Minibinder design against a mycobacterial HEPN domain protein

A tryptophan near the end of a helix is the most distinctive residue of this site on a RiboL-PSP-HEPN domain-containing protein from Mycobacterium. Further tryptophans, a methionine and a valine lie nearby, bordered by polar and charged side chains. All structures and binding effects here are computed estimates that only experiments could confirm.

Target sequence: MINRTLAGHTEALRALSNRDMERRRRLRPDVDRVQLQRQATLVRFVSIAEAFVVERLTDRVGSWADGTSEHVQGMWSSEVIKAIATWEKLKEQYKQWLNVNDSALWRPMIGLTQVRNAVAHGLGVLTKMQLQPRSYQRTIGMLREIGISPDTDHRIVLSDEDIRNAARICREFVAALDMQTLAAAGD

Starting binder, 69 residues: MKKKKKKKELKKFVKELLRFALKMKRKPPKLSDKNILKLIESLVKDYIEDPEIFEITLEMIEKLYKKLR

The predicted pose of the binder on its target:
Amino acid sequence: MINRTLAGHTEALRALSNRDMERRRRLRPDVDRVQLQRQATLVRFVSIAEAFVVERLTDRVGSWADGTSEHVQGMWSSEVIKAIATWEKLKEQYKQWLNVNDSALWRPMIGLTQVRNAVAHGLGVLTKMQLQPRSYQRTIGMLREIGISPDTDHRIVLSDEDIRNAARICREFVAALDMQTLAAAGD
Amino acid sequence: MKKKKKKKELKKFVKELLRFALKMKRKPPKLSDKNILKLIESLVKDYIEDPEIFEITLEMIEKLYKKLR
Repeated sequence: MINRTLAGHTEALRALSNRDMERRRRLRPDVDRVQLQRQATLVRFVSIAEAFVVERLTDRVGSWADGTSEHVQGMWSSEVIKAIATWEKLKEQYKQWLNVNDSALWRPMIGLTQVRNAVAHGLGVLTKMQLQPRSYQRTIGMLREIGISPDTDHRIVLSDEDIRNAARICREFVAALDMQTLAAAGD
Repeated sequence: MKKKKKKKELKKFVKELLRFALKMKRKPPKLSDKNILKLIESLVKDYIEDPEIFEITLEMIEKLYKKLR
């Protein structure tokens, strides 16, 4: 169901982008509306994958404290809230709580979150946090692995191929995570 | 006096957490001993600020878990 929803959403956004591209360039050449639409589409892909990953974790572990004291239930609720706070915490808790040990599963998706961060917080340019010497090589490495190279001004310019690849990464992540959490439940 | 009361409350608290943890050993996905102890440590970390009491609590958890598992 989620894969069909992501595929349908991706197809609709691609069709809308392509239909409007030539007309808008003629009318307003000083505003790159195609780039803005690509950015919005990529942010939406990441948001859909985030909603899935959070919902799957909470559905699997939310009832673990049932039948315990109110105190233990509150402690567990707080622990689950911490687990969904960042992608790194999600990855770690899937490993520890659900036996999802495939680090290659997470890396392309975490790379896409770096693009989302630049779009959402840097207006398409790598943020000050991403440009720090400690983070820069890791960030550039993750972006290169998903086919994205910022320009000399650290700006990310998205192509239609980048959007198709982002859709594929999100779709494959959701499908693989779904399968791996079913396999863990069979233990 | 105050120290003795804290130790009794701490043991009760640890036993509650271990009851929760042993449930997770039996139910799918059936957590390993390592992951159960990591889970308990994470829960306790938010509730115990004194590093000496925290270490005593971890020792208590390990001892009681070995007896109950």

The binder faced the target with two helices and their connecting loop. Mutations always refer to the binder, and each trial was compared with the parent sequence, meaning the best design at that point.

Trial 1. The F20W+K38Q variant was predicted to engage the target less strongly than the parent sequence did. Binder F20, in helix 1, sat among target W64, A65, T68, V72 and W76. Tryptophan kept those neighbours and added a hydrogen bond to the W64 backbone, but binder K23 lost its bonds to the W64 and D66 backbone, perhaps displaced by the larger ring. Position 38, in helix 2, only grazed target Q96 in either form.

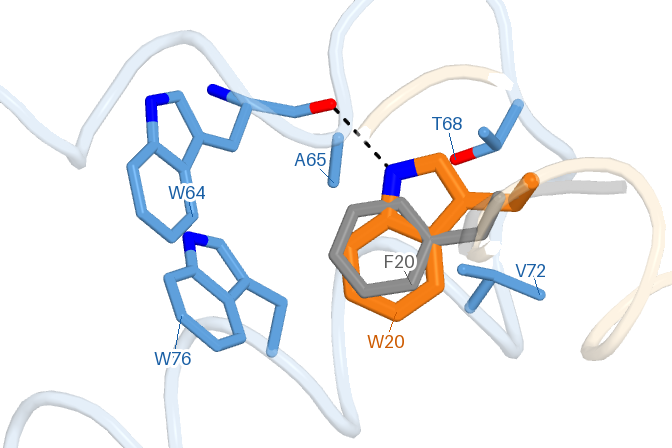
F20W beside target W64, A65, T68, V72 and W76, with the old side chain gray, the new one orange and target residues blue. Each close-up shows one of several predicted models, with close polar atoms joined by dashes; the text follows the consensus of the predictions, so the two can differ.

Trial 2. P29S+Y47I was computed to be strongly unfavorable. Binder P29, in the loop, had rested against target W64, L98 and A184, and Y47, in helix 2, against target H71 and M75. The variant could not be placed reliably, so its contacts were unknown. Serine may have loosened the loop, or the branched isoleucine may have fitted the helix poorly.

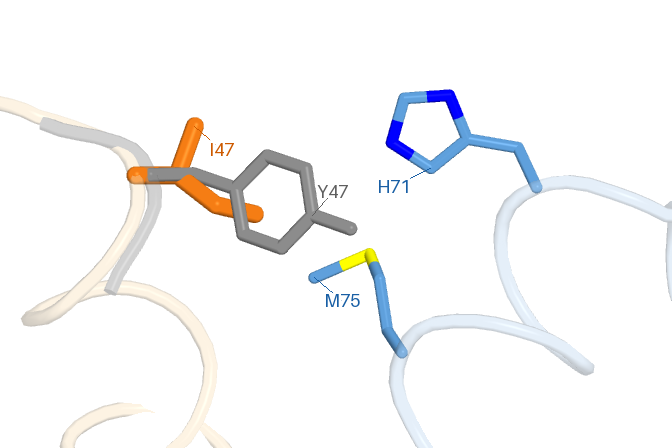
Y47I overlaid on the parent's pose, with target H71 and M75.

Trial 3. With E16D+L17F, the binder was predicted to hold the target far less firmly. In helix 1, E16 had hydrogen-bonded to target S69 and touched V72, while L17 lay against target M75. No dependable complex emerged. Aspartate may have been too short to reach the serine, or phenylalanine too bulky for the leucine's space.

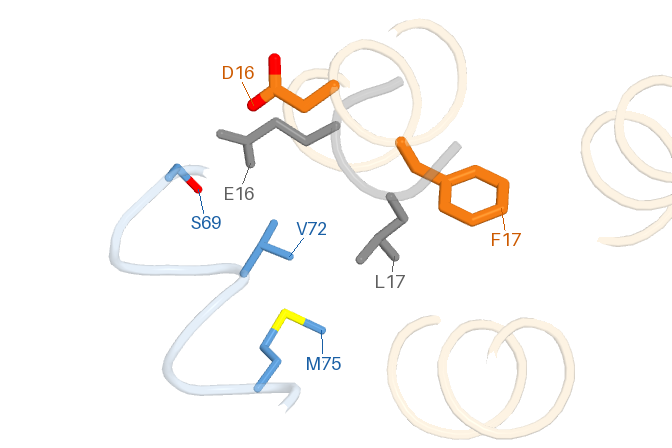
E16D and L17F overlaid on the parent's pose, with target S69, V72 and M75.

Trial 4. F13L+D46N was flagged as probably much looser than the parent sequence, and its modelled position was uncertain. Binder F13, in helix 1, had covered target M75. D46, in helix 2, had formed a salt bridge with target K82, though close to the like charge of E79. Losing either the aromatic face or the ion pair could have been responsible.

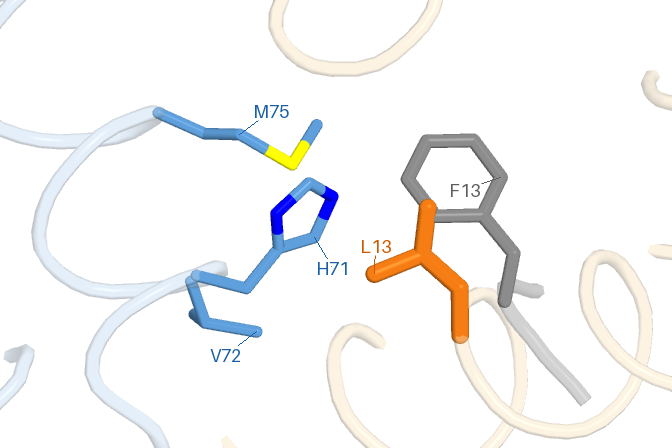
F13L with target H71, V72 and M75.

Trial 5. Binding was modelled for F13L+F20H, which hurt it badly and left the docking unresolved. Both phenylalanines had met nonpolar target surface, F13 at M75 and F20 between W64 and W76. Leucine offers less area and histidine is more polar, so either could have weakened that packing.

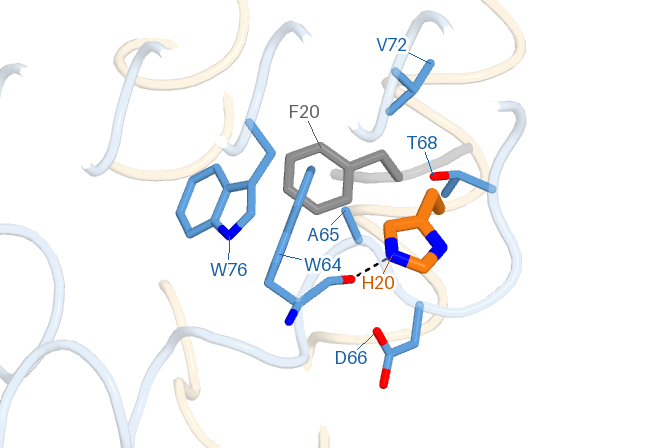
F20H with target W64, A65, D66, T68, V72 and W76.

Trial 6. When L17N+F20Y was introduced, predicted binding was greatly weakened. Asparagine replaced the leucine beside target M75, and tyrosine added a hydroxyl to the ring beside target V72 and W76. Burying polar groups without partners is costly, which was a plausible cause, although there was no trustworthy structure to check.

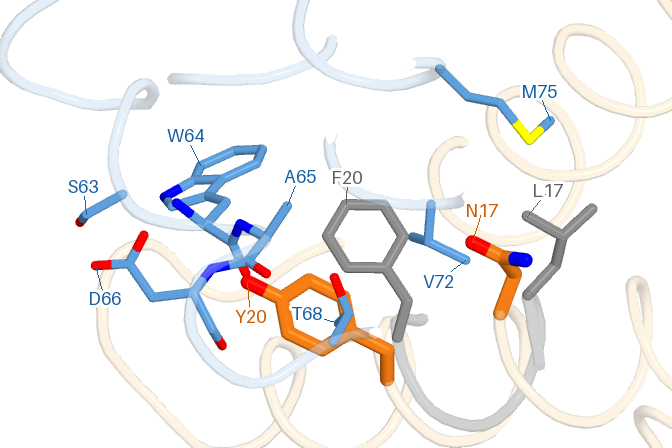
F20Y and L17N overlaid on the parent's pose, with target S63, W64, A65, D66, T68, V72 and M75.

Trial 7. The E16F+F20A variant was expected to engage the target far less strongly than the parent sequence did, and it found no clear binding position. Phenylalanine could not reproduce the hydrogen bond from binder E16 to target S69. Alanine at 20 probably left much of the surface around target W64 and W76 uncovered.

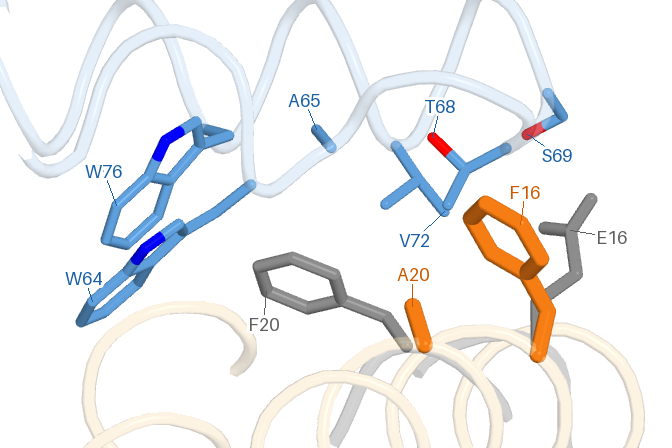
F20A and E16F overlaid on the parent's pose, with target W64, A65, T68, S69, V72 and W76.

Trial 8. N35R+L43H came out strongly unfavorable in the prediction, with no credible docked arrangement. In helix 2, N35 had hydrogen-bonded to the backbone of target Q96, and L43 had nestled against target M75, W76 and E79. Arginine may have been too long for the first role, or histidine too polar for the second.

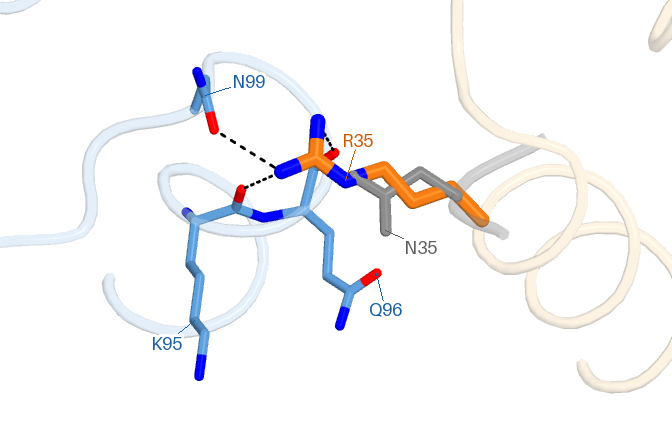
N35R with target K95, Q96 and N99.

Trial 9. With F13R+L39I, the modelled binder held the target far less firmly and could not be positioned with any certainty. Arginine put a charge where F13 had met target M75, while isoleucine reshaped the helix 2 side chain that touched target W76. The charge was the more drastic change, but the pair did not separate the effects.

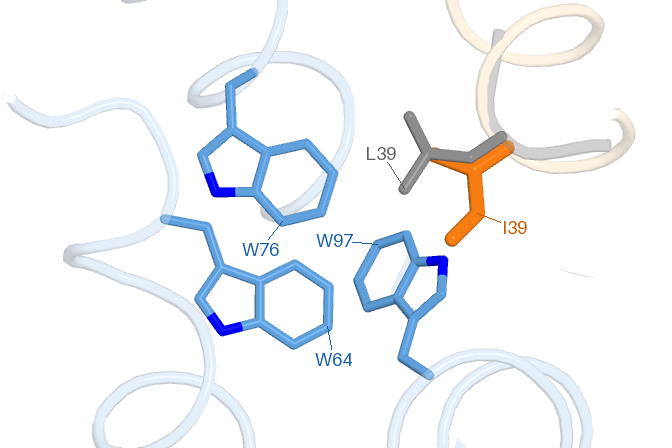
L39I overlaid on the parent's pose, with target W64, W76 and W97.

Trial 10. E16R+F20D was flagged as probably much looser than the parent sequence, again without an interpretable complex. It reversed the charge next to target S69 and replaced the ring facing target V72 and W76 with a carboxylate, which such nonpolar surroundings would be expected to accommodate poorly.

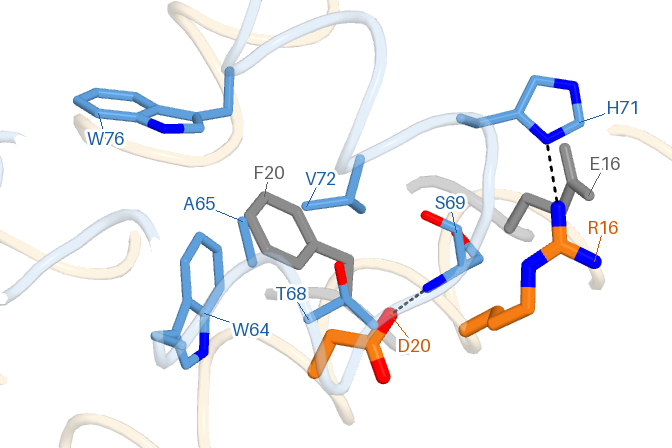
F20D and E16R with target W64, A65, T68, S69, H71, V72 and W76.

Trial 11. Binding was modelled for R19V+L39I, which helped it greatly. Where L39 had touched target W76, I39 reached both W76 and W97, and binder E16 gained a hydrogen bond to target H71 and further contact with S69. Position 19, in helix 1, had no consistent target contact before or after. Isoleucine may have fitted the tryptophans better, which would point to F13R as the problem in trial 9, but an indirect contribution from valine could not be excluded. Both mutations were carried forward.

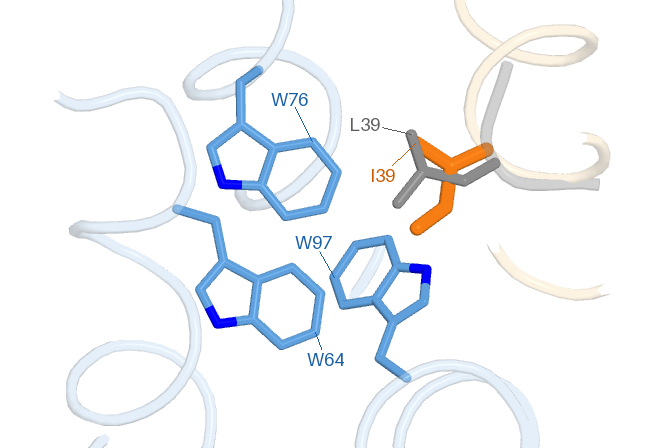
L39I with target W64, W76 and W97.

Trial 12. When M24I+L43M was introduced, predicted binding was improved. In the current parent, M24 in helix 1 only brushed target W64, whereas isoleucine settled against it. M43 kept the leucine's contacts with target M75 and E79 and also reached W76, plausibly through its longer, flexible chain. Binder P29 shifted from target W64 to L98 and A184, N35 lost its bond to target Q96, and K38 lost contact with that residue. Both mutations joined the parent sequence.

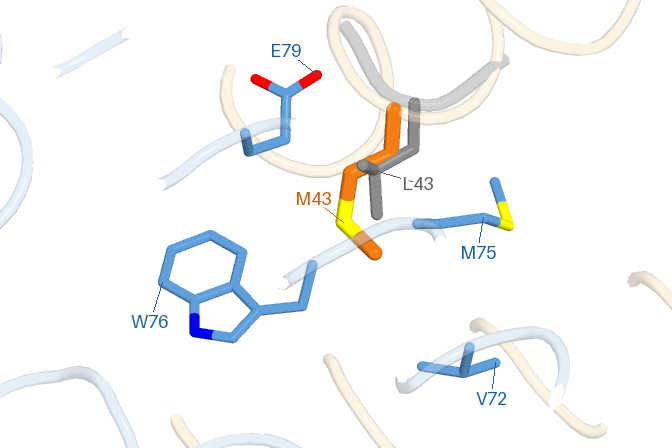
L43M with target V72, M75, W76 and E79.

Trial 13. The M43I+Y47H variant was predicted to engage the target about as strongly as the parent sequence did. I43 lost target W76, H47 kept target M75 but lost H71, and binder F20 lost target T68. Meanwhile, binder E16 gained contact with target V72, and N35 regained its bond to the target Q96 backbone. These changes may have offset each other. Neither mutation was retained.

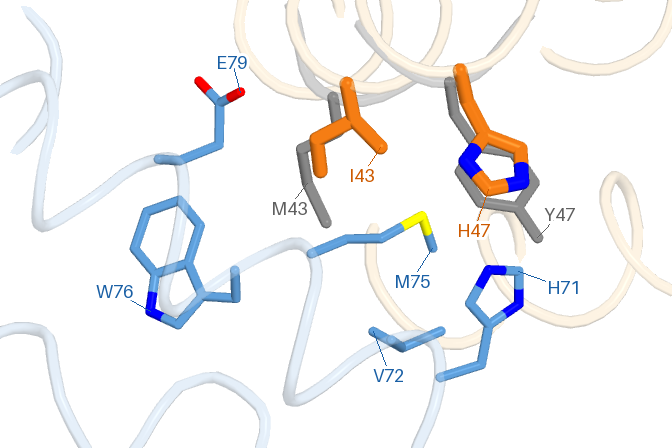
M43I and Y47H with target H71, V72, M75, W76 and E79.

Trial 14. K23N+Y47I was computed to be strongly unfavorable and gave no reliable placement. Binder K23, in helix 1, had hydrogen-bonded to the backbone of target D66, a distance asparagine might not span. Isoleucine replaced the ring beside target H71 and M75, as in trial 2, but neither trial tested it alone.

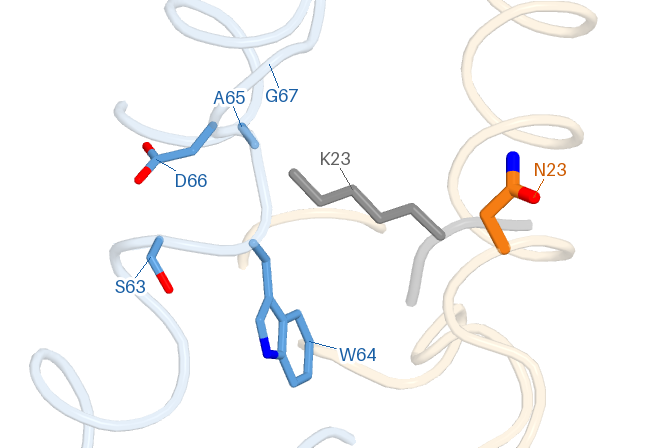
K23N overlaid on the parent's pose, with target S63, W64, A65, D66 and G67.

Trial 15. With I24L+N35D, the binder was predicted to hold the target about as firmly as before. Leucine preserved the contact with target W64, and D35 lay against target Q96, which N35 had only skimmed. Binder K23 lost its bond to target D66, and P29 moved from target L98 and A184 back to W64. Both conservative substitutions seemed tolerated, but the parent sequence stayed unchanged.

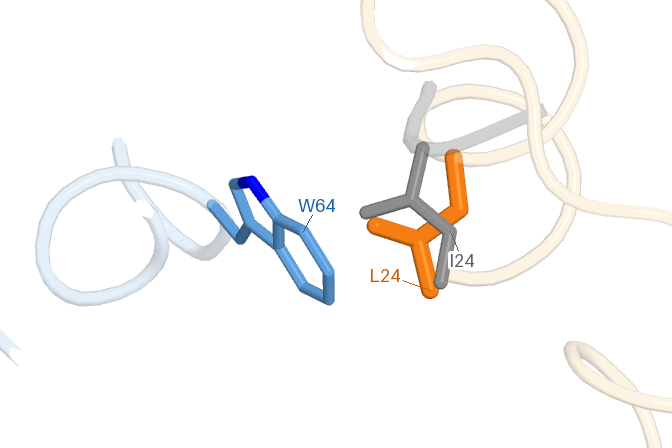
I24L with target W64.

Trial 16. L17R+K23Q was flagged as probably much looser than the parent sequence, and the complex was too uncertain to read. Arginine brought a charge to the leucine's position beside target M75, and glutamine removed the amine that had reached the target D66 backbone. Since trial 15 had tolerated losing that bond, L17R was the likelier cause.

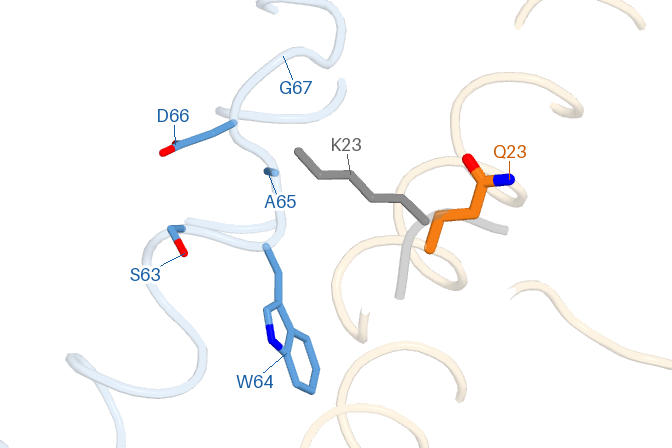
K23Q overlaid on the parent's pose, with target S63, W64, A65, D66 and G67.

Trial 17. Binding was modelled for P28A+Y47H, which helped it. In the loop, P28 had touched target A185, whereas A28 only grazed W64. H47 made just faint contact with target H71 and M75, so the new side chains did not explain the gain directly. Binder K30 formed a backbone hydrogen bond to target N99 and met G186, and K23 came against target W64. Binder L17 lost target M75, and P29 lost L98 and A184. Removing the proline may have let the loop resettle, though this was not tested alone. Both mutations were kept.

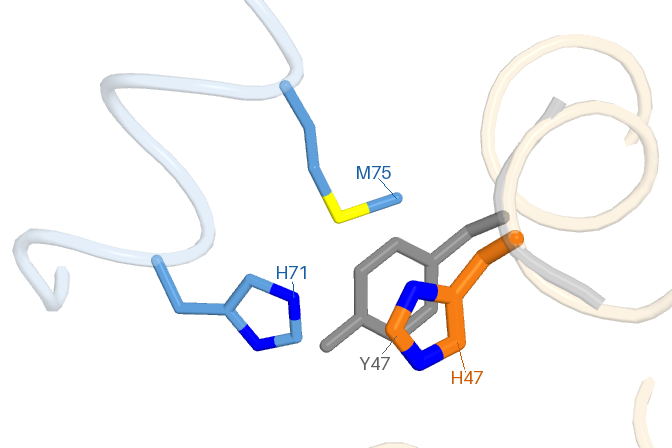
Y47H with target H71 and M75.

The best design overall carried R19V+M24I+P28A+L39I+L43M+Y47H. It had a confidently modelled interface and was predicted to bind far better than the starting binder.

Final sequence: MKKKKKKKELKKFVKELLVFALKIKRKAPKLSDKNILKIIESMVKDHIEDPEIFEITLEMIEKLYKKLR

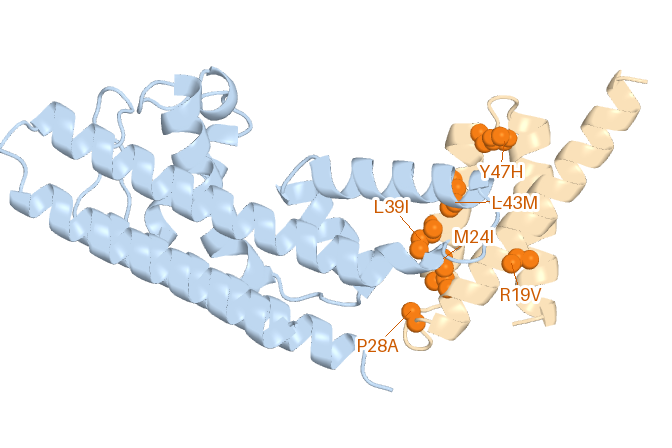
The final complex, with the target pale blue, the binder pale orange and side chains that differ from the start shown as orange spheres.

The predictions favored nonpolar coverage of target W64, V72, M75, W76 and W97. On the binder, that meant phenylalanine at 13 and 20, isoleucine or leucine at 24 against W64, isoleucine at 39 against W76 and W97, and methionine or isoleucine at 43 beside M75. Leucine at 17 also appeared worth keeping, perhaps for the binder's own fold, since its target contact eventually disappeared.

Around this core, the favored design paired binder E16 with target S69 and H71, K23 with the D66 backbone, the K30 backbone with N99, N35 with the Q96 backbone, S42 with E79, and D46 with K82. It combined alanine at 28 with histidine at 47, although neither made much contact.

The predictions argued against polar or charged replacements at 13, 17, 20 and 43. Every variant that changed F13, E16, L17, F20 or K23, or placed isoleucine at 47, fared worse. Because all mutations were tested in pairs, these preferences remain inferences about individual positions.